# Reading an Arginine-Rich Surface: A Nanobody Against a NifU-Type Domain

The most conspicuous residue at this site is an arginine on a β-strand, because the starting binder holds it with an acid, an aromatic ring and a stretch of backbone all at once. The target is the NIF system FeS cluster assembly NifU N-terminal domain-containing protein from Gammaproteobacteria, a relative of the scaffolds on which iron-sulfur clusters are built. The binder is a nanobody, and both chains are numbered sequentially.

Target sequence: MGNNIATQHYSAQVEQYFRRPVLPMGRDIRGEAGSVRQGARICFAADVRNNCLRNVGFRALACPHIIAGCNRVAEQLEGAEVNALLAVAVQDLQAEFDIPIEKAGKLLIIHDALQACFADLQVNIATI

Starting nanobody: QVQLVESGGGLVQAGGSLRLSCAVSGRSIDDFAVGWFRQAPGKEREFVATILSIEDITLYADSVKGRFTISRDTAKNMVFLQMNSLKIEDTALYYCAVIGFLVVFDYVRVEDVDYWGQGTQVTVSS

In silico complex, binder last:
């Protein structure tokens, strides 16, 4: 008997991605979006090496569907070129995890956090 | 800024009950996930329970499931921990915490806490 993660049932695929351990994440770029009031708070971070993403990770305060989505996105982005931050198709997450339509807006918060990471890359060329 | 004040601790016999309160000031608890940690003598601080303002999600450490219940009252800006069937091993200093992130396990890690309260002592006697 697990925690009371709400009254919703979650698929085995969601459970698999939702329960992954929190790993150390990169320090070169980061992007945050959302809030508790918006239904999810999400922060992605990564290192950048030779125009590619390394140690892609995230932290979130969100429901299992969104946490699973974030883990899937981190998996997809690891090793990818930095422009992949702008190309993640969050609608693919909805289908992959059978995410209810009423949560589709929360998937946009994932997209916004990734866009913030890309914007942070632009700021980093100016050096802190 | 955000301040957390715990109350309701005390001495209780094993099998008894206590209700802890956490008064949050500075901002609405609707802006946060609030939870409880505890630290027994000689041990590291450990997660007890949290309630998210998202989808009625509550999480409990395995050691307290079925005995403890976390709840919130937005009008009072307070979070509560109802502790039933108390055991001697529940003896600890209990901390209210504002959770920054809750990611991958059925619990909250100490490093994911944004703000800590000062703590309230719970002592369970045999």
């Amino acid at each position: 008997m697990g925690n009371n993660i709400a009254t919703q049932h979650y698929s085995a695929q969601v459970e698999q991605y939702f329960r992954r351990p929190v790993l150390p994440m990169g320090r070169d770029i980061r992007g945050e979006a959302g809030s508790v009031r918006q239904g999810a708070r999400i922060c992605f971070a990564a290192d950048v090496r030779n125009n590619c993403l390394r140690n892609v990770g995230f932290r979130a305060l969100a429901c299992p569907h969104i946490i699973a989505g974030c883990n899937r996105v981190a998996e997809q982005l690891e090793g990818a070129e930095v422009n992949a931050l702008l190309a993640v198709a969050v609608q693919d997450l909805q289908a992959e995890f059978d995410i209810p339509i009423e949560k589709a807006g929360k998937l946009l918060i994932i997209h916004d956090a990734l866009q913030a990471c890309f914007a942070d890359l632009q700021v980093n060329i100016a050096t802190i | 800024q955000v301040q957390l004040v715990e109350s309701g601790g005390g001495l209780v016999q094993a099998g008894g009950s206590l209700r802890l309160s956490c008064a949050v000031s500075g901002r609405s608890i609707d802006d946060f996930a609030v939870g409880w940690f505890r630290q027994a003598p000689g041990k590291e601080r450990e997660f007890v329970a949290t309630i998210l303002s998202i989808e009625d999600i509550t999480l409990y450490a395995d050691s307290v499931k079925g005995r403890f219940t976390i709840s919130r009252d937005t009008a009072k800006n307070m979070v509560f921990l109802q502790m039933n069937s108390l055991k001697i091993e529940d003896t600890a200093l209990y901390y209210c915490a504002v959770i920054g992130f809750l990611v991958v396990f059925d619990y909250v890690r100490v490093e994911d806490v944004d703000y800590w309260g000062q703590g309230t002592q719970v002592t369970v006697s045999s």

That arginine is R41. In the starting model, the binder's D114 forms a salt bridge with it, F101 lies against it, and the backbone of G100 hydrogen-bonds to it. More arginines (R19, R20, R37, R59) surround a greasy strip that includes V22, L61 and P64, while K103 and K106 add positive charge from a helix. All structures and effects described here were computed from modelled interfaces, and none was measured in the laboratory.

Each variant below is compared with the template, meaning the best design so far.

## 1. E55D, I57T, V104N

Two edits fell in CDR2. E55 formed salt bridges with K103 and K106 and rested on C63, while I57 covered I5 and C63. The third was in CDR3, where V104 sat against P21 and V22. With all three in place, the modelled interaction got weaker, so the starting design remained the template.

D55 lost both lysines, T57 made only slight contact with P64, and N104 grazed P21 and V22. Aspartate is one carbon shorter than glutamate, which may be why it fell short of the lysines, but the three edits can't be separated.

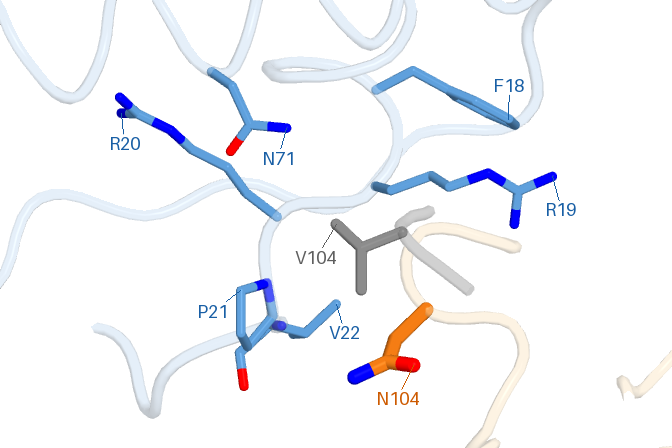
Close-up of V104N, with the old side chain in gray, the new one in orange and target residues F18, R19, R20, P21, V22 and N71 in blue. Only one of the repeated predictions is pictured each time, with dashes for its possible hydrogen bonds; the description keeps to bonds found in a majority of the models.

## 2. V103T, F105M, D112E

All three edits were in CDR3. V103 lay against V22, F105 had no steady partner on the target, and D112 had only a light contact with R59. The calculation put this variant about level with the template, which was kept.

The contacts had been traded around. T103 lost its hold on the target, M105 settled against F18, P64 and I67, and E112 formed a salt bridge with R59. Gains and losses may simply have offset each other.

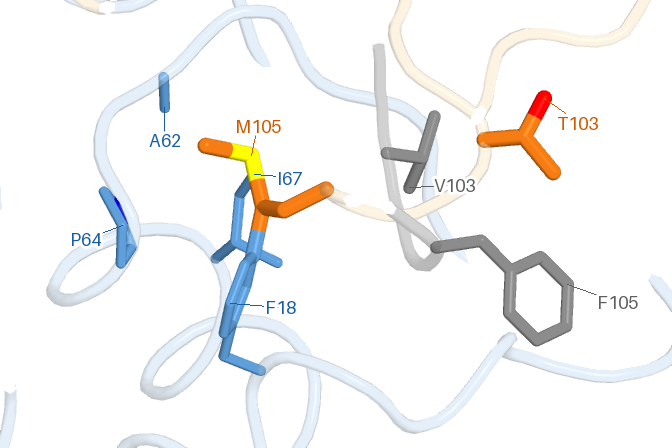
Close-up of F105M and V103T, with the old binder laid onto the new pose and target residues F18, A62, P64 and I67 shown.

## 3. D114S

This single edit replaced the CDR3 aspartate that formed a salt bridge with R41. The variant was expected to be a weaker binder than the template, which stayed unchanged.

S114 had no steady contact with the target. Serine is polar but uncharged, so it can't replace an ionic partner for arginine, and that is the likely reason for the drop.

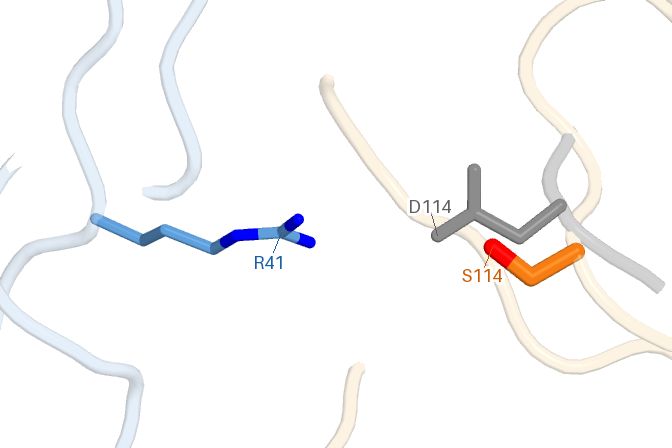
Close-up of D114S beside target residue R41.

## 4. F32Y, F101G, V104N

F32, in CDR1, touched V36 only lightly. In CDR3, F101 spread over R41, C43, R59 and A60, and V104 again sat against P21 and V22. The calculation favored this combination, which became the new template.

Y32 and G101 made only light contacts, as did N104, now near F18, R20, V22 and I67. Elsewhere, I54 gained A62 and C63, and F105 paired backbone to backbone with F18. Removing the bulky F101 ring may have let its neighbors settle closer, though the model doesn't show which edit mattered most.

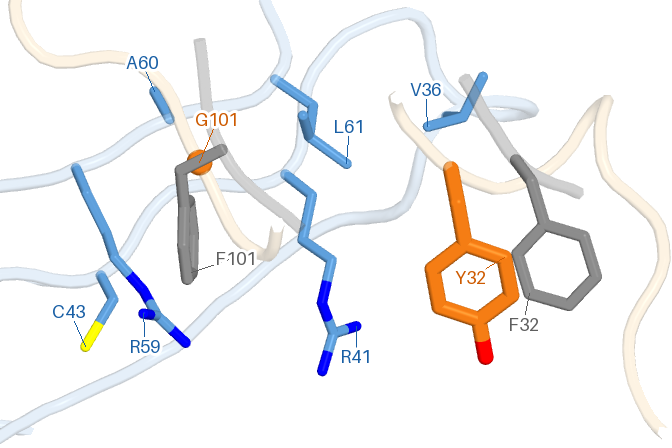
Close-up of F101G and F32Y, with target residues V36, R41, C43, R59, A60 and L61.

## 5. G101D

The new glycine in CDR3, which lightly touched R59, A60 and L61, was exchanged for aspartate. This edit was strongly disfavored by the calculation, and the template kept its glycine.

On paper, D101 looked good: it formed a salt bridge with R41 and lay against R59 and A60. However, D114 lost its salt bridge with R59, and E55 lost C63. The likeliest reading is that this spot is too tight for a side chain, even one with a suitable charge.

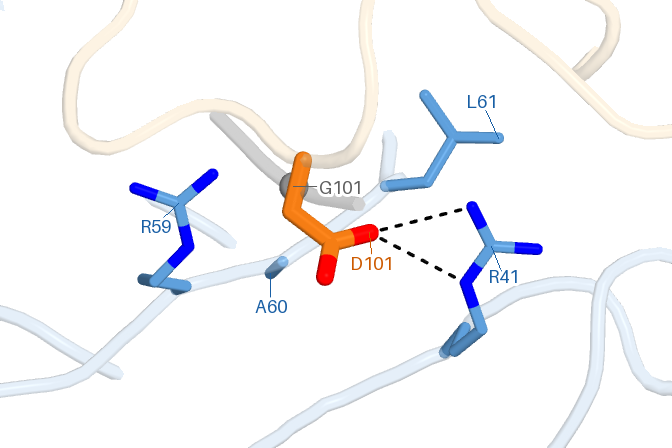
Close-up of G101D, with target residues R41, R59, A60 and L61.

## 6. D112E

D112 in CDR3 now lay against R59 and formed a salt bridge with it. Lengthening it to glutamate left the predicted interaction essentially unchanged, and the template stood.

E112 touched V22 and R59 only lightly, and L52 let go of L61, but the side chain of Y107 gained a hydrogen bond to the backbone of V22. Because glutamate keeps the negative charge, it may still suit the arginine nearby.

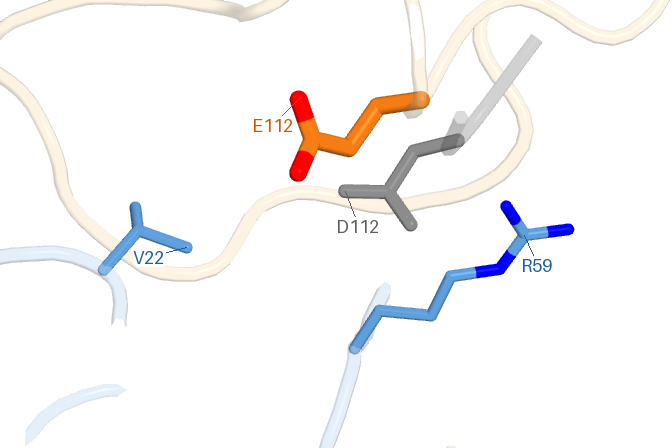
Close-up of D112E, with target residues V22 and R59.

## 7. Y32M, L102E, D106R

Y32 in CDR1 brushed V36 and L61. In CDR3, L102 paired backbone to backbone with A60, and D106 formed a salt bridge with R19. Together, the edits were computed to be highly unfavorable, so none was adopted.

E102 found a salt bridge with R30 but also sat near the like-charged E32, and the pairing with A60 was gone. R106 lay against F18 and R19, and its side chain hydrogen-bonded to the backbone of R19. Like charges on both sides of the interface probably contributed, in proportions the variant can't reveal.

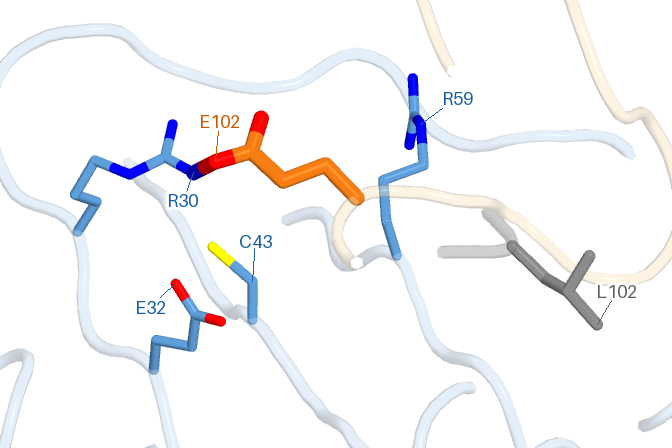
Close-up of L102E, with the old binder laid onto the new pose and target residues R30, E32, C43 and R59 shown.

## 8. Y32S, D56P, D106G

Here the CDR1 tyrosine, with its light contacts to V36 and L61, was cut back to serine. D56 in CDR2, which grazed N4, became proline, and D106, the salt-bridge partner of R19, became glycine. The modelled interaction got much weaker, and the template was retained.

Neither S32 nor G106 had a steady contact, and P56 only skimmed I5 and A6. D112 also lost its salt bridge with R59. Losing negative charge opposite R19 is a plausible part of the cause.

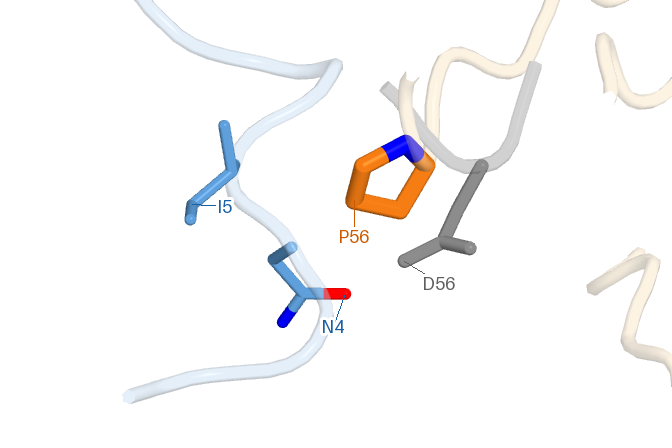
Close-up of D56P, with target residues N4 and I5.

## 9. D31S, I54V, D112R

Three anchoring residues changed at once. D31 in CDR1 formed a salt bridge with R37, I54 in CDR2 filled a patch made by V36, G39, A62 and C63, and D112 in CDR3 formed a salt bridge with R59. This variant was expected to be a far weaker binder, and the template was left alone.

The model couldn't place the binder reliably, so there are no new contacts to interpret. Removing two acids that faced arginines, and putting a positive charge in place of one, may well have hurt.

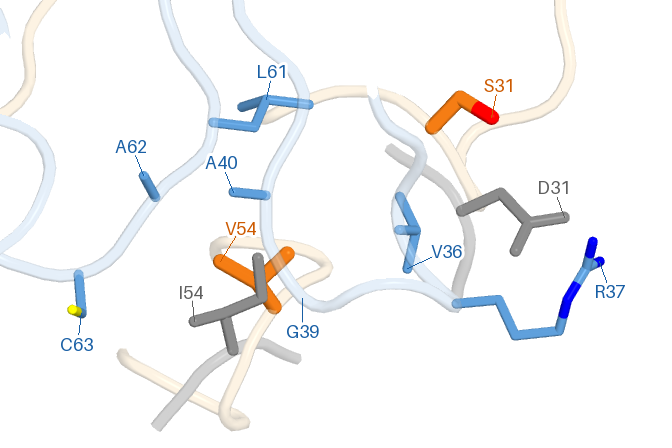
Close-up of I54V and D31S, with target residues V36, R37, G39, A40, L61, A62 and C63.

## 10. E55D, G101F, L102V

In CDR2, the side chain of E55 hydrogen-bonded to Y10, rested on C63 and formed a salt bridge with K103. In CDR3, G101 had its light contacts with R59, A60 and L61, and L102 paired with the backbone of A60. The calculation disfavored the set, and the template held.

D55 reached both K103 and K106, F101 again covered R41, C43, R59 and A60, and V102 kept its pairing while adding L61. Yet F105 lost its backbone pairing with F18. The bulky ring may have crowded the loop, but the edits came together, and the added contacts alone would not suggest a decline.

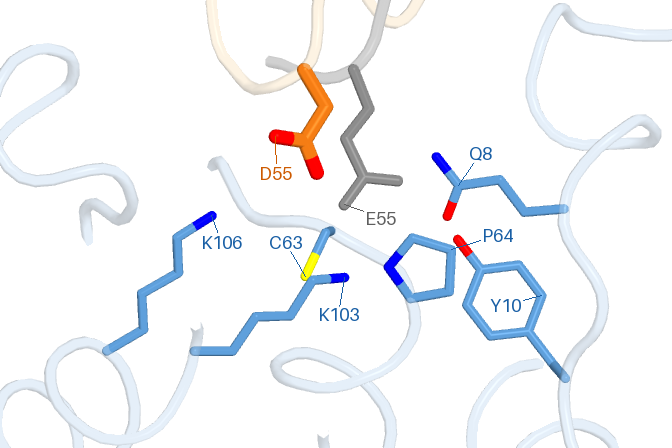
Close-up of E55D, with target residues Q8, Y10, C63, P64, K103 and K106.

## 11. V103T

V103 in CDR3 lay against V22 and R59. Changing it alone to threonine was computed to be favorable, and T103 entered the template.

T103 kept both neighbors, and its backbone gained a hydrogen bond to N71, at the cost of L52's contact with L61. Threonine is close to valine in size, which may explain how the packing survived the change.

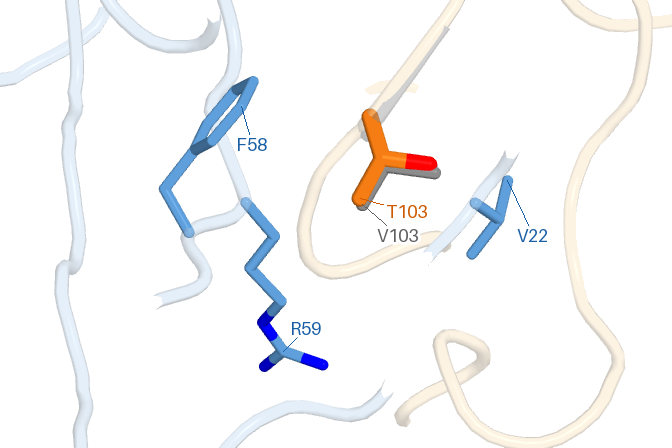
Close-up of V103T, with target residues V22, F58 and R59.

## 12. I57N, D106V, D112S

I57 in CDR2 sat against I5, while D106 and D112 in CDR3 formed salt bridges with R19 and R59. With all three replaced, the predicted interaction was far weaker, and the template did not change.

N57 and V106 made only glancing contacts, S112 made none that lasted, and I54, E55 and F105 all came away from C63. The loss of two negative charges beside arginines is a likely contributor.

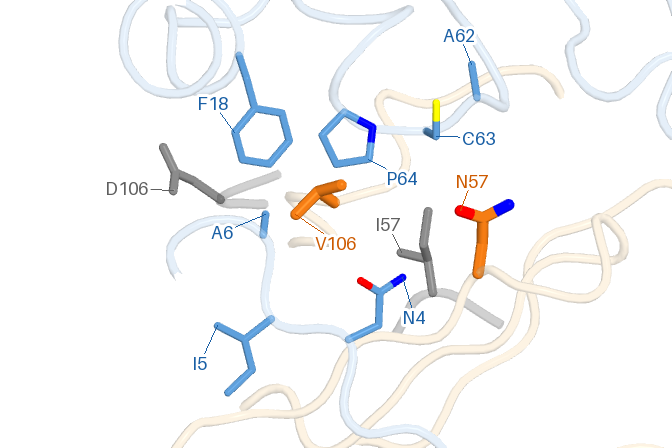
Close-up of I57N and D106V, with target residues N4, I5, A6, F18, A62, C63 and P64.

## 13. T58S, L102I, R109L

T58 in CDR2 skimmed G2, N3 and N4. In CDR3, L102 paired with the backbone of A60, and R109 lay against V22. The calculation favored this variant, and all three edits joined the template.

S58 now paired backbone to backbone with N3, and its side chain hydrogen-bonded to the backbone of N3 as well. I102 and L109 kept the contacts of the residues they replaced. The new hold on N3 may account for some of the gain, although D114 lost its salt bridge with R59.

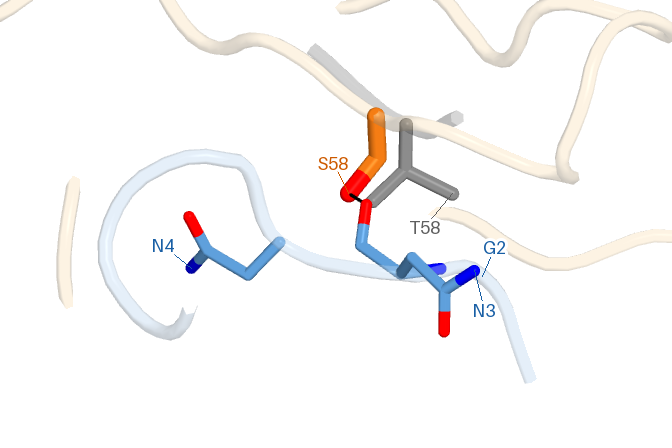
Close-up of T58S, with target residues G2, N3 and N4.

## 14. D31Y, D56F, G101L

D31 in CDR1 lightly touched V36, R41 and L61, D56 in CDR2 paired backbone to backbone with N3, and G101 in CDR3 still had only light contacts. The combined edits were strongly disfavored by the calculation, so the template stayed put.

Y31 settled on V36, and L101 covered R41, R59, A60 and L61, but F56 held nothing steadily. E55 and S58 also lost their hydrogen bonds to N3. That wide loss around N3 probably outweighed the extra greasy contact.

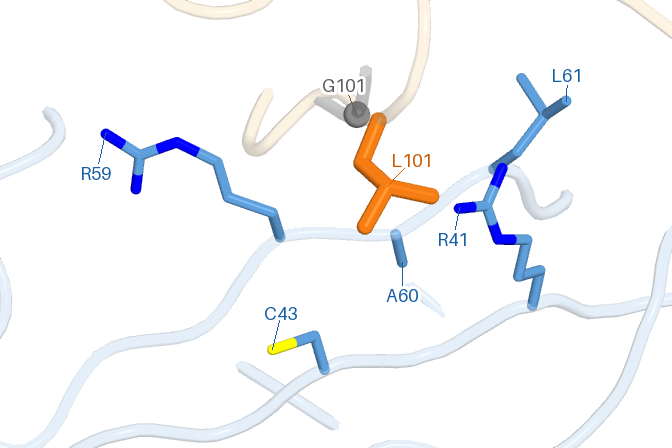
Close-up of G101L, with target residues R41, C43, R59, A60 and L61.

## 15. D106M

D106 in CDR3 both lay against R19 and formed a salt bridge with it. Replaced by methionine, it was expected to give a weaker binder, and the aspartate stayed.

M106 still rested on R19, but without the salt bridge. Backbone hydrogen bonds from E55, D56 and S58 to N3 vanished too. Since contact with R19 survived, the missing charge is the simplest explanation.

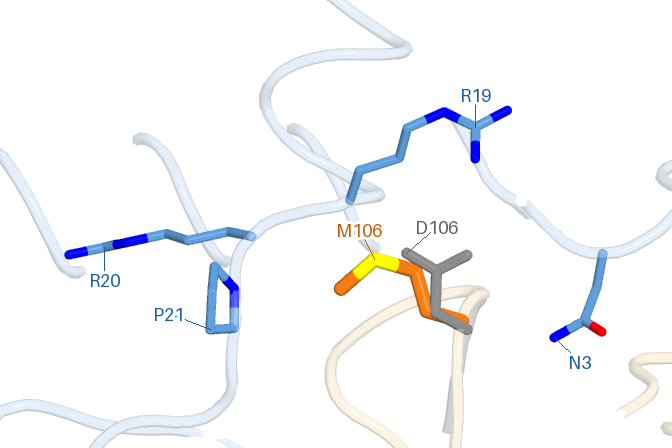
Close-up of D106M, with target residues N3, R19, R20 and P21.

## 16. I57V

I57 in CDR2 now lay against P64. Trimming it to valine made the modelled interaction much weaker, and isoleucine was kept.

V57 moved its contact to I5, while E55 gained C63 and a salt bridge with K106. Valine is slightly smaller and may fill the space less well, but the contacts don't explain so large a drop.

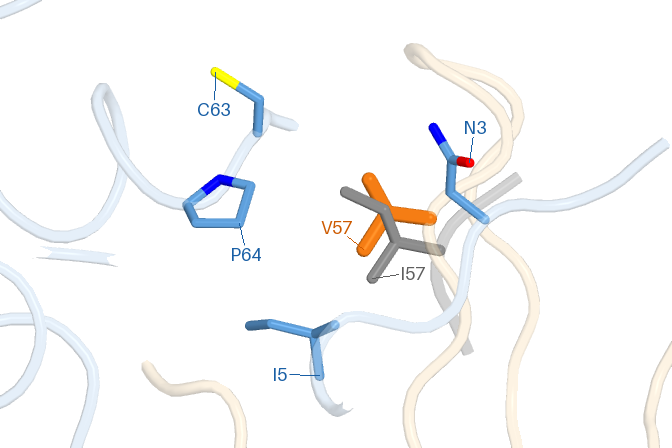
Close-up of I57V, with target residues N3, I5, C63 and P64.

## The resulting design

The best design overall was the variant from trial 13. It carries F32Y, T58S, F101G, L102I, V103T, V104N and R109L, and is predicted to bind far more strongly than the starting nanobody.

Final nanobody: QVQLVESGGGLVQAGGSLRLSCAVSGRSIDDYAVGWFRQAPGKEREFVATILSIEDISLYADSVKGRFTISRDTAKNMVFLQMNSLKIEDTALYYCAVIGGITNFDYVLVEDVDYWGQGTQVTVSS

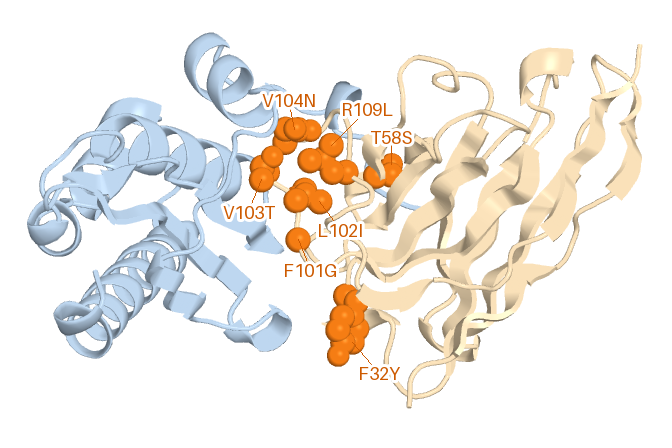
The whole final complex, with the target in pale blue, the binder in pale orange and the side chains that differ from the start as orange spheres.

## What this target wants from a binder

The predictions favor negative charge facing the arginines. The clearest case is D106 opposite R19: methionine alone weakened the modelled interaction, and arginine, glycine and valine all appeared in variants that fared much worse. At 112, opposite R59, aspartate and glutamate came out about equal, while arginine and serine appeared only in poor combinations. D114 mattered in the starting design, but its salt bridges are absent from the final model, so its role there is less certain. E55 reaches toward the lysines, and both variants with aspartate there were disfavored, though never with that edit alone.

Position 101 favors glycine. Aspartate alone was strongly disfavored, and phenylalanine and leucine did poorly in company, so more contact there is no sign of a better fit.

The greasy patch calls for well-shaped hydrophobic side chains. I57 is best left as isoleucine, I54 fills the pocket around V36 and C63, and F105 covers I5, F18, P64 and I67 in the final model. Threonine suits 103, the one gain traced to a single edit. The backbone pairings with N3, F18 and A60 also look worth protecting, with serine at 58 and isoleucine at 102 as reasonable but unisolated choices.

What to avoid, on these predictions, is positive charge facing R19 or R59, bulk at 101, and edits that disturb the CDR2 contacts with N3.